# Shaping a nanobody against an excisionase family protein

A tyrosine, with its broad ring and hydrogen-bonding tip, stands out on one helix of our target, an excisionase family DNA-binding protein from an Actinomycetes bacterium. Several arginines lie around it. The binder is a 125-residue nanobody with three binding loops, CDR1 to CDR3.

Target: MSERQITEWLSSGDAAELLGIGTRTLYRFIDEGRLPAYRFGRVIRLQRHEVESFVSSCRIEPGSLDHLHPELAVTEISQIASSAM

Starting binder: QVQLVESGGGSVQAGGSLRLSCAASGNTDILALMGWFRQGPGKEREGVASINWDDGSTYYTDSVKGRFTISQDNAKNTIYLQMNSLKPEDTAMYFCAGVMELFDDPLDPDNYFYWGRGTQVTVSS

Predicted starting complex, target first:
Amino acid sequence: MSERQITEWLSSGDAAELLGIGTRTLYRFIDEGRLPAYRFGRVIRLQRHEVESFVSSCRIEPGSLDHLHPELAVTEISQIASSAM
Amino acid sequence: QVQLVESGGGSVQAGGSLRLSCAASGNTDILALMGWFRQGPGKEREGVASINWDDGSTYYTDSVKGRFTISQDNAKNTIYLQMNSLKPEDTAMYFCAGVMELFDDPLDPDNYFYWGRGTQVTVSS
């Protein structure tokens, strides 16, 4: 609840690098409304803590006893949701 | 989510004119830069013209300067490409594109995220 921390701003390139993804994938997550982003004039910036929260939301829910399944892709549900009929 | 729809393509004799339109719909407030790209037979897609969505600044590839004019109508979320003095070399599929931030090279197709399906322009000698 401390609102007075210095916000760490990331460029779109730095955020993509932090997540280990390409810039096109980053734009897709922003376009889908999954990853908050801010336009300052003509550039995009992201808050580090919101990028980190996004990572948490991408976690594949393990069984209650097993959290070690990082090898599978997790992103397809949000793409399906954005195009669903 | 932004959809781009081109129109105005067709066939014309060399020296003629065409006007392309690209209507943007959806969450268009996200757009910062829009442009026209083209892909001729056996060629890679290349930038033709682009426009800063907010301030109207424009950029053109050298081969179209003085002949093509990009413009915008923000009230209609639409950009245009007025194509004058057309040459057979201008024959291509023309694509509208958009992206949510500015780049140093506003004519590099790799910088664009949203794409239309394209409209064909054919210029006969």
């Amino acid at each position: 609840m401390s609102e007075r921390q210095i916000t760490e701003w990331l460029s779109s390139g730095d955020a993509a690098e932090l997540l280990g993804i390409g810039t096109r994938t980053l734009y897709r997550f922003i376009d889908e409304g999954r990853l908050p982003a801010y336009r300052f004039g003509r550039v995009i910036r992201l808050q580090r803590h919101e990028v980190e929260s996004f990572v948490s939301s991408c976690r594949i829910e393990p069984g209650s006893l097993d959290h070690l399944h990082p090898e599978l892709a997790v992103t397809e549900i949000s793409q399906i949701a954005s195009s669903a009929m | 989510q932004v959809q781009l729809v081109e129109s105005g393509g067709g066939s014309v004799q060399a020296g003629g004119s065409l006007r392309l339109s690209c209507a943007a719909s959806g969450n268009t407030d996200i757009l910062a830069l829009m442009g026209w790209f083209r892909q001729g037979p056996g060629k890679e897609r290349e930038g033709v013209a682009s426009i800063n969505w907010d301030d109207g600044s424009t950029y053109y590839t050298d081969s179209v300067k003085g002949r093509f004019t990009i413009s915008q109508d923000n009230a209609k979320n639409t950009i245009y490409l007025q194509m004058n003095s057309l040459k057979p070399e201008d024959t291509a599929m023309y694509f509208c594109a958009g992206v949510m931030e500015l780049f140093d090279d506003p004519l590099d197709p790799d910088n664009y995220f949203y794409w239309g399906r394209g409209t064909q322009v054919t210029v006969s000698s």

Every structure and every verdict on binding here is a computational prediction, not a measurement. Numbering runs sequentially along each chain rather than following an antibody scheme. Each trial modifies the current lead, meaning the best design so far, and is compared with it.

## The target's Arg39 strand and Tyr27 helix

Trial 1. In CDR1, the binder's Asp29 makes a backbone hydrogen bond to target Arg39. Does D29N make a better or a worse binder?

Result: Neither; predicted binding stays comparable, and the lead stands. Asn29 only grazes Arg39, suggesting that this bond matters little here.

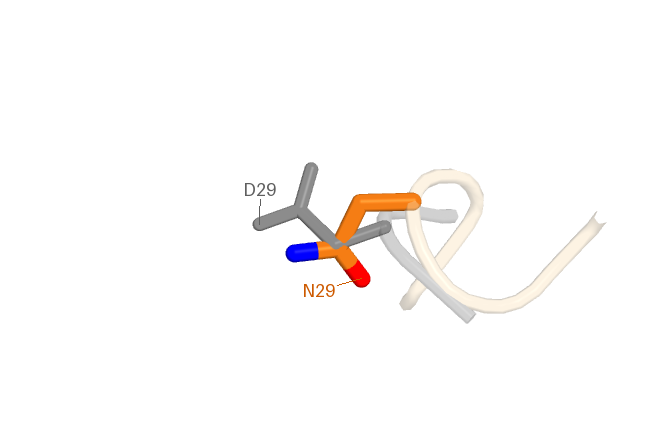
D29N, with no target residue near enough to draw; close-ups show old side chains in gray, new ones in orange and target residues in blue. Here and below, any dashes link polar atoms that lie close in one sampled model; the discussion ignores those that don't recur across predictions.

Trial 2. Also in CDR1, Leu31 has a backbone hydrogen bond to target Arg39, while Ala32 brushes target Arg39 and Arg42. Is L31W+A32D expected to keep, gain or lose binding?

Result: It is likely to lose a great deal, and no reliable pose emerges. Added bulk or charge may disturb the loop, but neither replacement can be singled out.

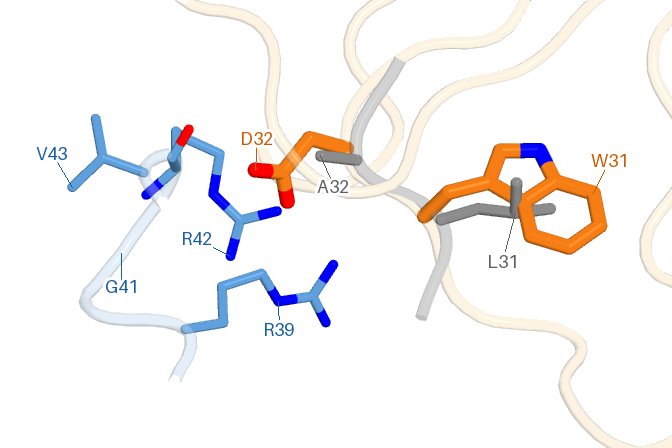
L31W+A32D laid onto the earlier pose, near target Arg39, Arg42 and Val43.

Trial 3. Phe113 in CDR3 rests against the target's helical Tyr27, Arg28 and Asp31. Does F113H reduce binding?

Result: Yes, it is predicted to, and the binder's placement becomes uncertain. Histidine's smaller, more polar ring probably covers this surface less well.

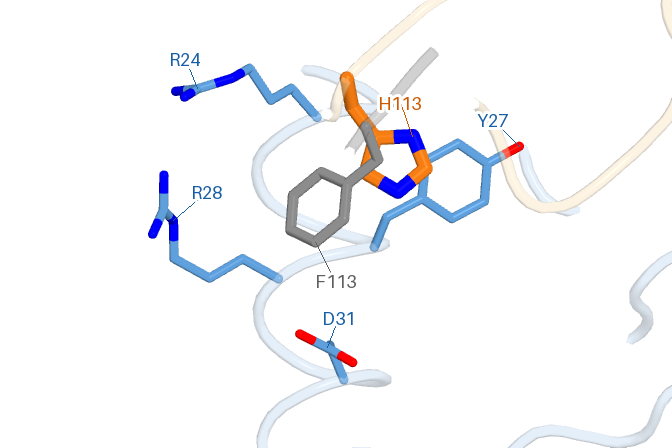
F113H beside target Arg24, Tyr27, Arg28 and Asp31.

## Around the target's Arg42 loop

Trial 4. The binder's Met34 in CDR1 has no stable target contact. Leu102 in CDR3 leans on target Arg42, and their backbones share a hydrogen bond. With M34L+L102Q, would binding get stronger?

Result: Yes, in the prediction, and this becomes the current lead. Gln102 keeps both contacts, Leu34 makes none, and the binder's Ser57 gains a hydrogen bond to Arg42. Polar glutamine may suit an arginine neighbor, though the credit belongs to the pair.

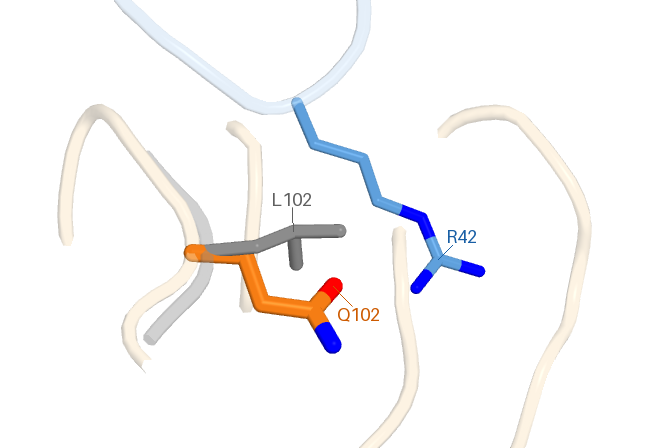
L102Q beside target Arg42.

Trial 5. Met100 in CDR3 nestles against target Tyr27, Ile30 and Ile44. Would you keep M100I or drop it?

Result: Drop it; predicted binding suffers. Ile100 adds a backbone hydrogen bond to target Arg39 but loses target Ile30. A shorter, branched side chain apparently cannot span this hydrophobic patch.

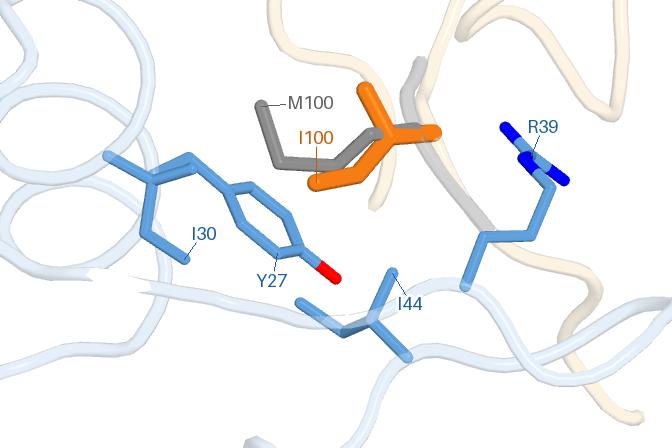
M100I among target Tyr27, Ile30, Arg39 and Ile44.

Trial 6. Asp55 in CDR2 forms a salt bridge with target Arg42, and Tyr112 in CDR3 has a backbone hydrogen bond to target Arg24. Is D55S+Y112F stronger or weaker than the current lead?

Result: Weaker, as modelled. Ser55 has no lasting contact, Phe112 hardly reaches Arg24, and the binder's Ser57 loses its bond to Arg42. The missing charge is a plausible contributor.

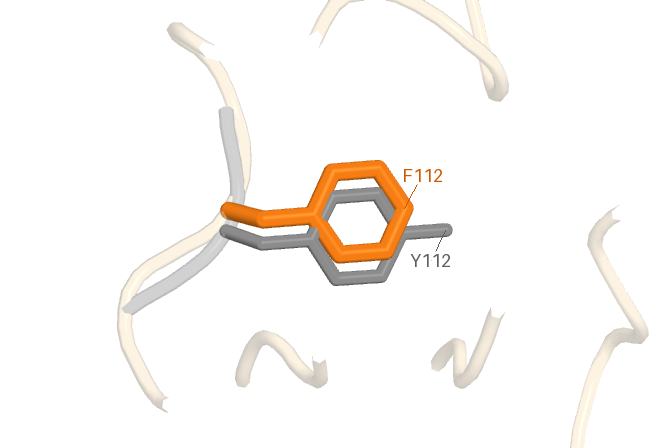
Y112F, with no target residue near enough to draw.

Trial 7. The binder's Ile30 in CDR1 lightly touches target Ile30 and Arg39, while Ser57 in CDR2 hydrogen-bonds to target Arg42. Does I30E+S57Q make a better or a worse binder?

Result: A far worse one, by prediction. Glu30 gains a salt bridge with Arg39 and a backbone bond to Arg42, but Gln57 loses contact and the pose shifts. The binder's Gln1 and Asp29 lose their backbone bonds to target Asp31 and Arg39, respectively. A new charge pair evidently need not improve the whole fit.

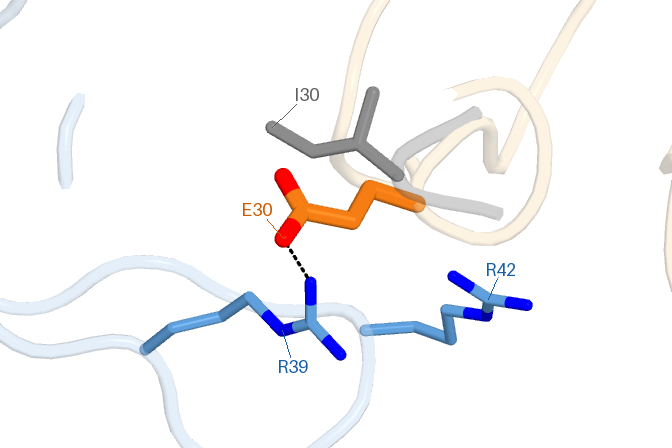
I30E near target Arg39 and Arg42, with the old binder laid onto the new pose.

## CDR1 and the contacts around target Asp31

Trial 8. In the current lead, the binder's Asp29 still has its backbone hydrogen bond to target Arg39. In this setting, is D29N expected to keep, gain or lose binding?

Result: It is likely to gain, and becomes the current lead. Asn29 retains the bond, so the contacts do not explain the improvement. Compare trial 1: a replacement's effect can depend on the surrounding sequence.

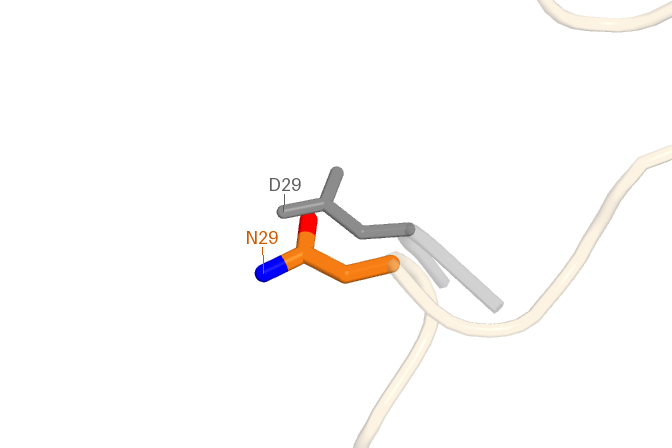
D29N, with no target residue close enough to show.

Trial 9. The binder's Ile30 now packs against target Ile30 and bonds through its backbone to target Arg39. Its Phe113 covers target Arg24, Tyr27, Arg28 and Asp31. Does I30W+F113Y reduce binding?

Result: Yes, according to the prediction. Both new side chains preserve the packing, but binder positions 30 and 31 lose their backbone bonds to Arg39. Bulky tryptophan may displace CDR1, though the tyrosine could also contribute.

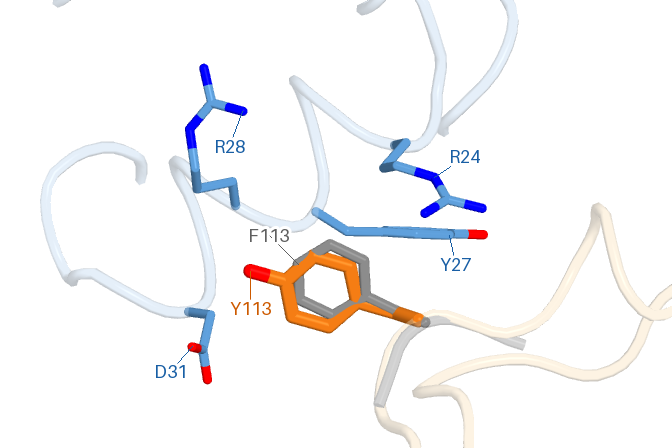
F113Y against target Arg24, Tyr27, Arg28 and Asp31.

Trial 10. Glu101 in CDR3 hydrogen-bonds to target Ser12, Tyr27 and the Ile44 backbone, and packs against Tyr27, Val43 and Ile44. Tyr114, in the same loop, rests on target Asp31 and hydrogen-bonds to it. Would E101D+Y114K strengthen binding?

Result: No, it is expected to weaken sharply, with no dependable pose. Aspartate may be too short for glutamate's partners, and lysine lacks tyrosine's ring; either could be responsible.

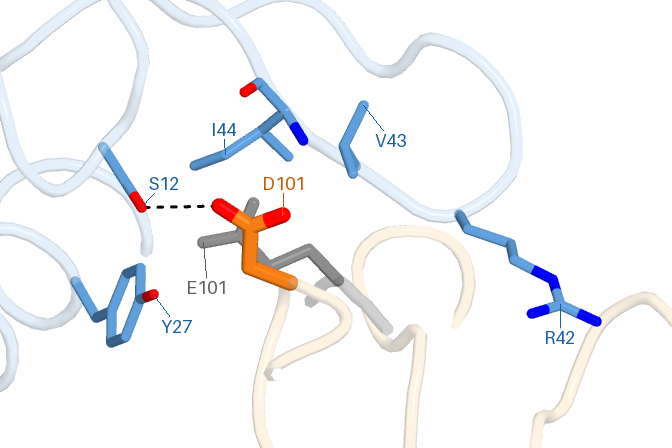
E101D near target Ser12, Tyr27, Val43 and Ile44.

Trial 11. The binder's Ser57 and Tyr114 hydrogen-bond to target Arg42 and Asp31, respectively. Would you keep S57R+Y114N or drop it?

Result: Drop it; predicted binding suffers badly, and the pose is unresolved. Arg57 might repel Arg42, while small Asn114 may be unable to replace the ring's packing.

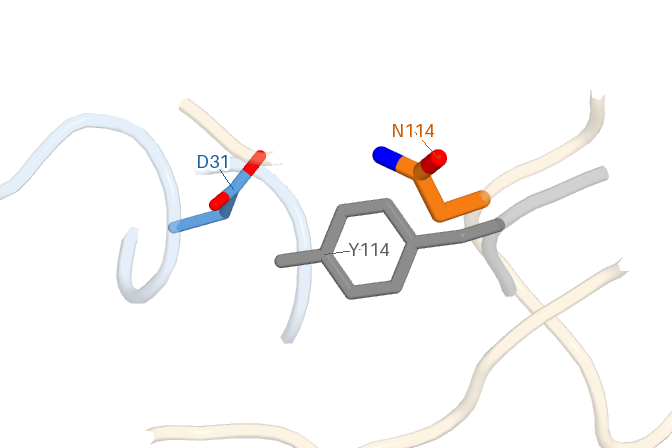
Y114N beside target Asp31.

Trial 12. The binder's Ile30 contacts target Ile30 and Arg39, and its Tyr114 lies against target Asp31. Is I30P+Y114W stronger or weaker than the current lead?

Result: Neither; it is predicted to be about on par, so the lead stands. Pro30 gives up the packing but keeps the backbone bond to Arg39. Trp114 both packs and hydrogen-bonds with Asp31, suggesting that another large aromatic donor can serve.

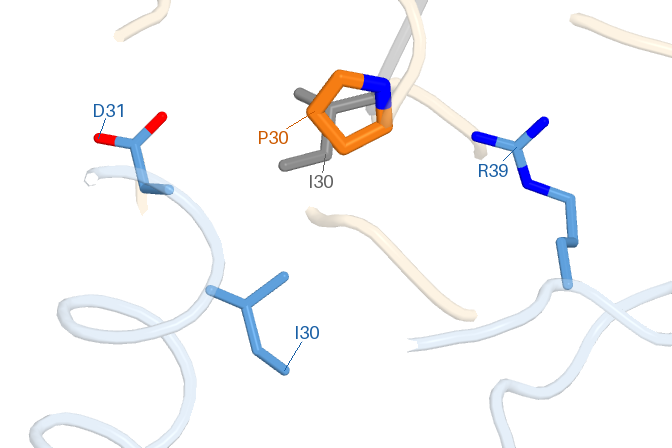
I30P near target Ile30, Asp31 and Arg39.

Trial 13. The binder's Ile30 retains those contacts, while Asn52 in CDR2 only skims target Arg42. Does I30A+N52Y make a better or a worse binder?

Result: A better one, as computed, and it becomes the current lead. Ala30 keeps only the backbone bond to Arg39, and Tyr52 packs against Arg42. The binder's Asp54 moves its salt bridge from Arg39 to Arg42, and Gln102 reaches target Val43, although Leu31 and Ser57 lose their hydrogen bonds. Surrounding Arg42 with a ring and acids may explain the pair's gain.

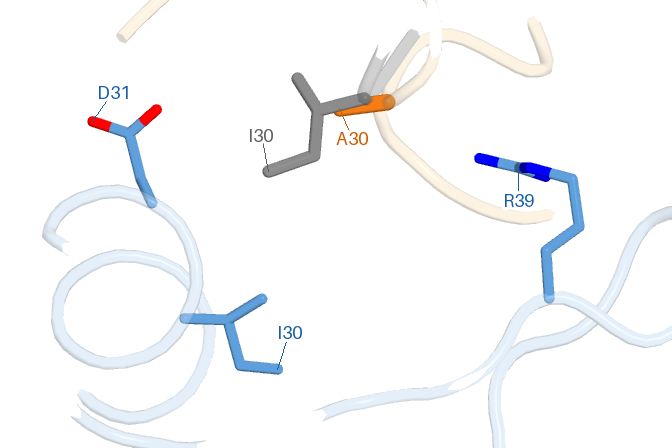
I30A near target Ile30, Asp31 and Arg39.

Trial 14. Leu31 in CDR1 now makes only a glancing contact with target Arg39. Is L31V expected to keep, gain or lose binding?

Result: It is likely to keep it, leaving the lead unchanged. Val31 is equally marginal, so the extra carbon probably adds little.

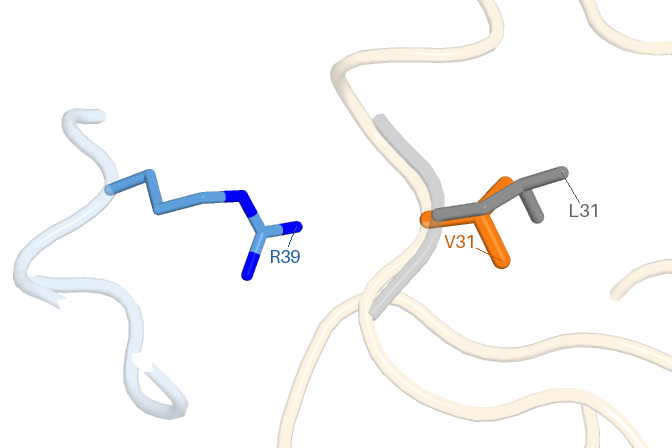
L31V beside target Arg39.

## CDR3 and CDR2 across the site

Trial 15. In CDR3, Val99 packs against target Tyr27. Gln102 touches target Arg42 and Val43 and bonds to the Arg42 backbone. Does V99S+Q102L reduce binding?

Result: Yes, the predicted loss is large. Ser99 lets go of Tyr27, while Leu102 holds Arg42 but loses Val43. Poorer hydrophobic cover of Tyr27 may compound the reversal of an earlier replacement.

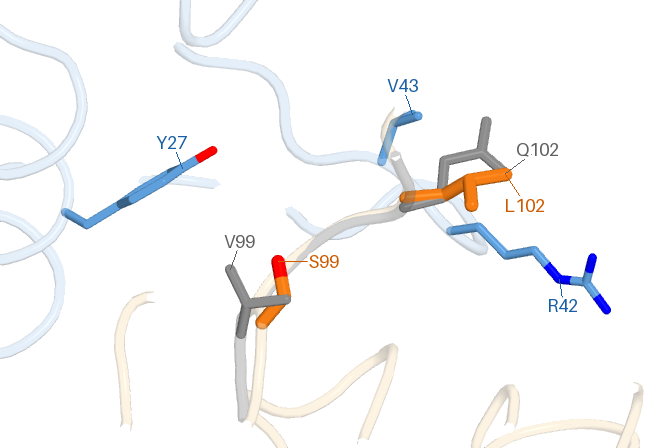
V99S+Q102L near target Tyr27, Arg42 and Val43.

Trial 16. The binder's Glu101 still links target Ser12, Tyr27 and the Ile44 backbone through hydrogen bonds. With E101A, would binding get stronger?

Result: No, it is predicted to become much weaker. Ala101 still touches target Val43 and Ile44, but the hydrogen bonds and Tyr27 packing vanish. This lone replacement points to glutamate's reach and carboxylate as an anchor.

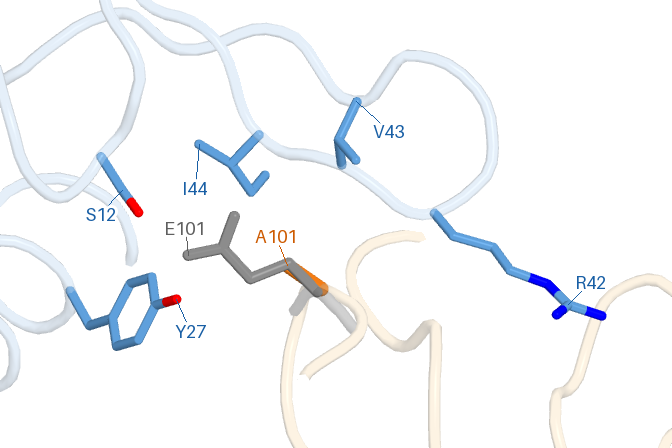
E101A near target Ser12, Tyr27, Val43 and Ile44.

Trial 17. In CDR2, Tyr52 lies against target Arg42, and Asp55 forms a salt bridge with it. Would you keep Y52N+D55L or drop it?

Result: Drop it; predicted binding falls steeply. Asn52 scarcely meets Arg42, Leu55 offers packing without charge, and the binder's Asp54 swings back to target Arg39. Arg42 thus loses its ring and acidic partners together, the likely cause.

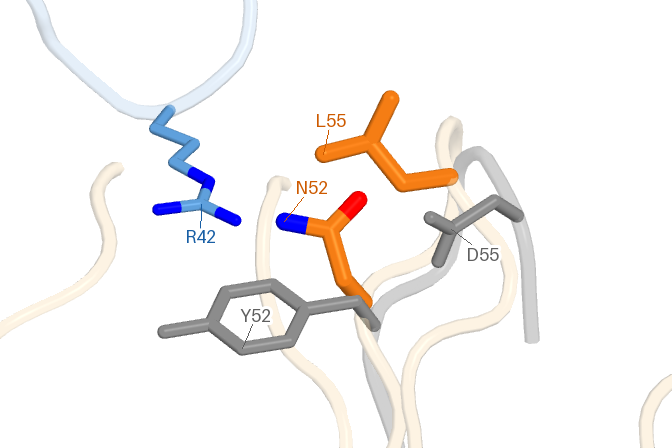
Y52N+D55L around target Arg42.

Trial 18. The binder's Asn29 now just brushes target Arg39, while its Tyr114 packs and hydrogen-bonds with target Asp31. Is N29H+Y114H stronger or weaker than the current lead?

Result: Weaker, in the prediction. His29 makes a backbone bond to Arg39, and contacts at the binder's N-terminus rearrange. His114 packs against Asp31 without the hydrogen bond, which may account for part of the loss.

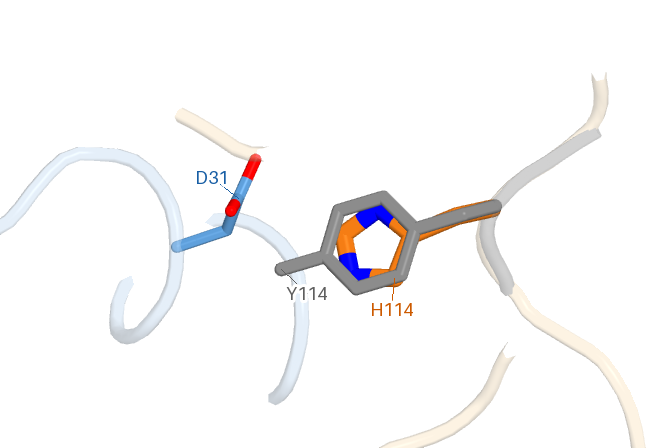
Y114H beside target Asp31.

## What this target wants

The best design comes from trial 13 and carries D29N+I30A+M34L+N52Y+L102Q. It is predicted to bind far better than the start, with a confidently modelled interface.

Final binder: QVQLVESGGGSVQAGGSLRLSCAASGNTNALALLGWFRQGPGKEREGVASIYWDDGSTYYTDSVKGRFTISQDNAKNTIYLQMNSLKPEDTAMYFCAGVMEQFDDPLDPDNYFYWGRGTQVTVSS

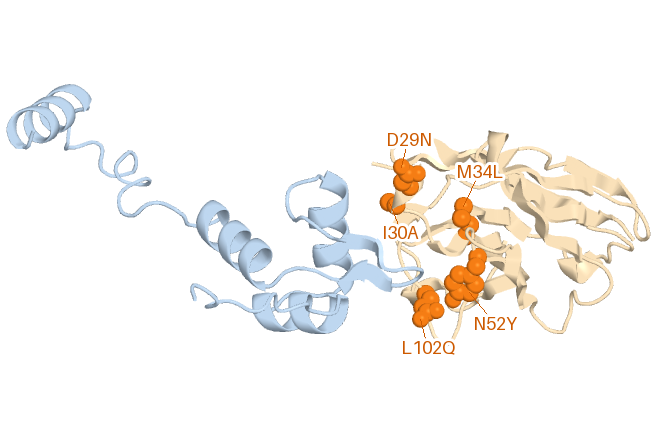
The final complex, with the target pale blue, the binder pale orange and side chains that differ from the start as orange spheres.

In CDR3, the predictions favor Glu101 for its hydrogen bonds to target Ser12, Tyr27 and Ile44. Around Tyr27 they favor the binder's hydrophobic Val99, Met100, Phe103 and Phe113, although Phe103 is never varied. Alanine at 101, isoleucine at 100 and histidine at 113 each lower predicted binding on their own.

Evidence elsewhere comes mostly from paired replacements. Against target Arg42, the predictions favor the binder's aromatic Tyr52, acidic Asp54 and Asp55, and polar Gln102. Against target Asp31, they favor a large aromatic hydrogen-bond donor, tyrosine or tryptophan, at binder position 114. CDR1 meets target Arg39 mainly through its backbone, and fares well with Asn29 and a small residue at 30. The predictions argue against bulky or acidic replacements at binder positions 30 to 32, removing the charge at 55, and giving up the large ring at 114.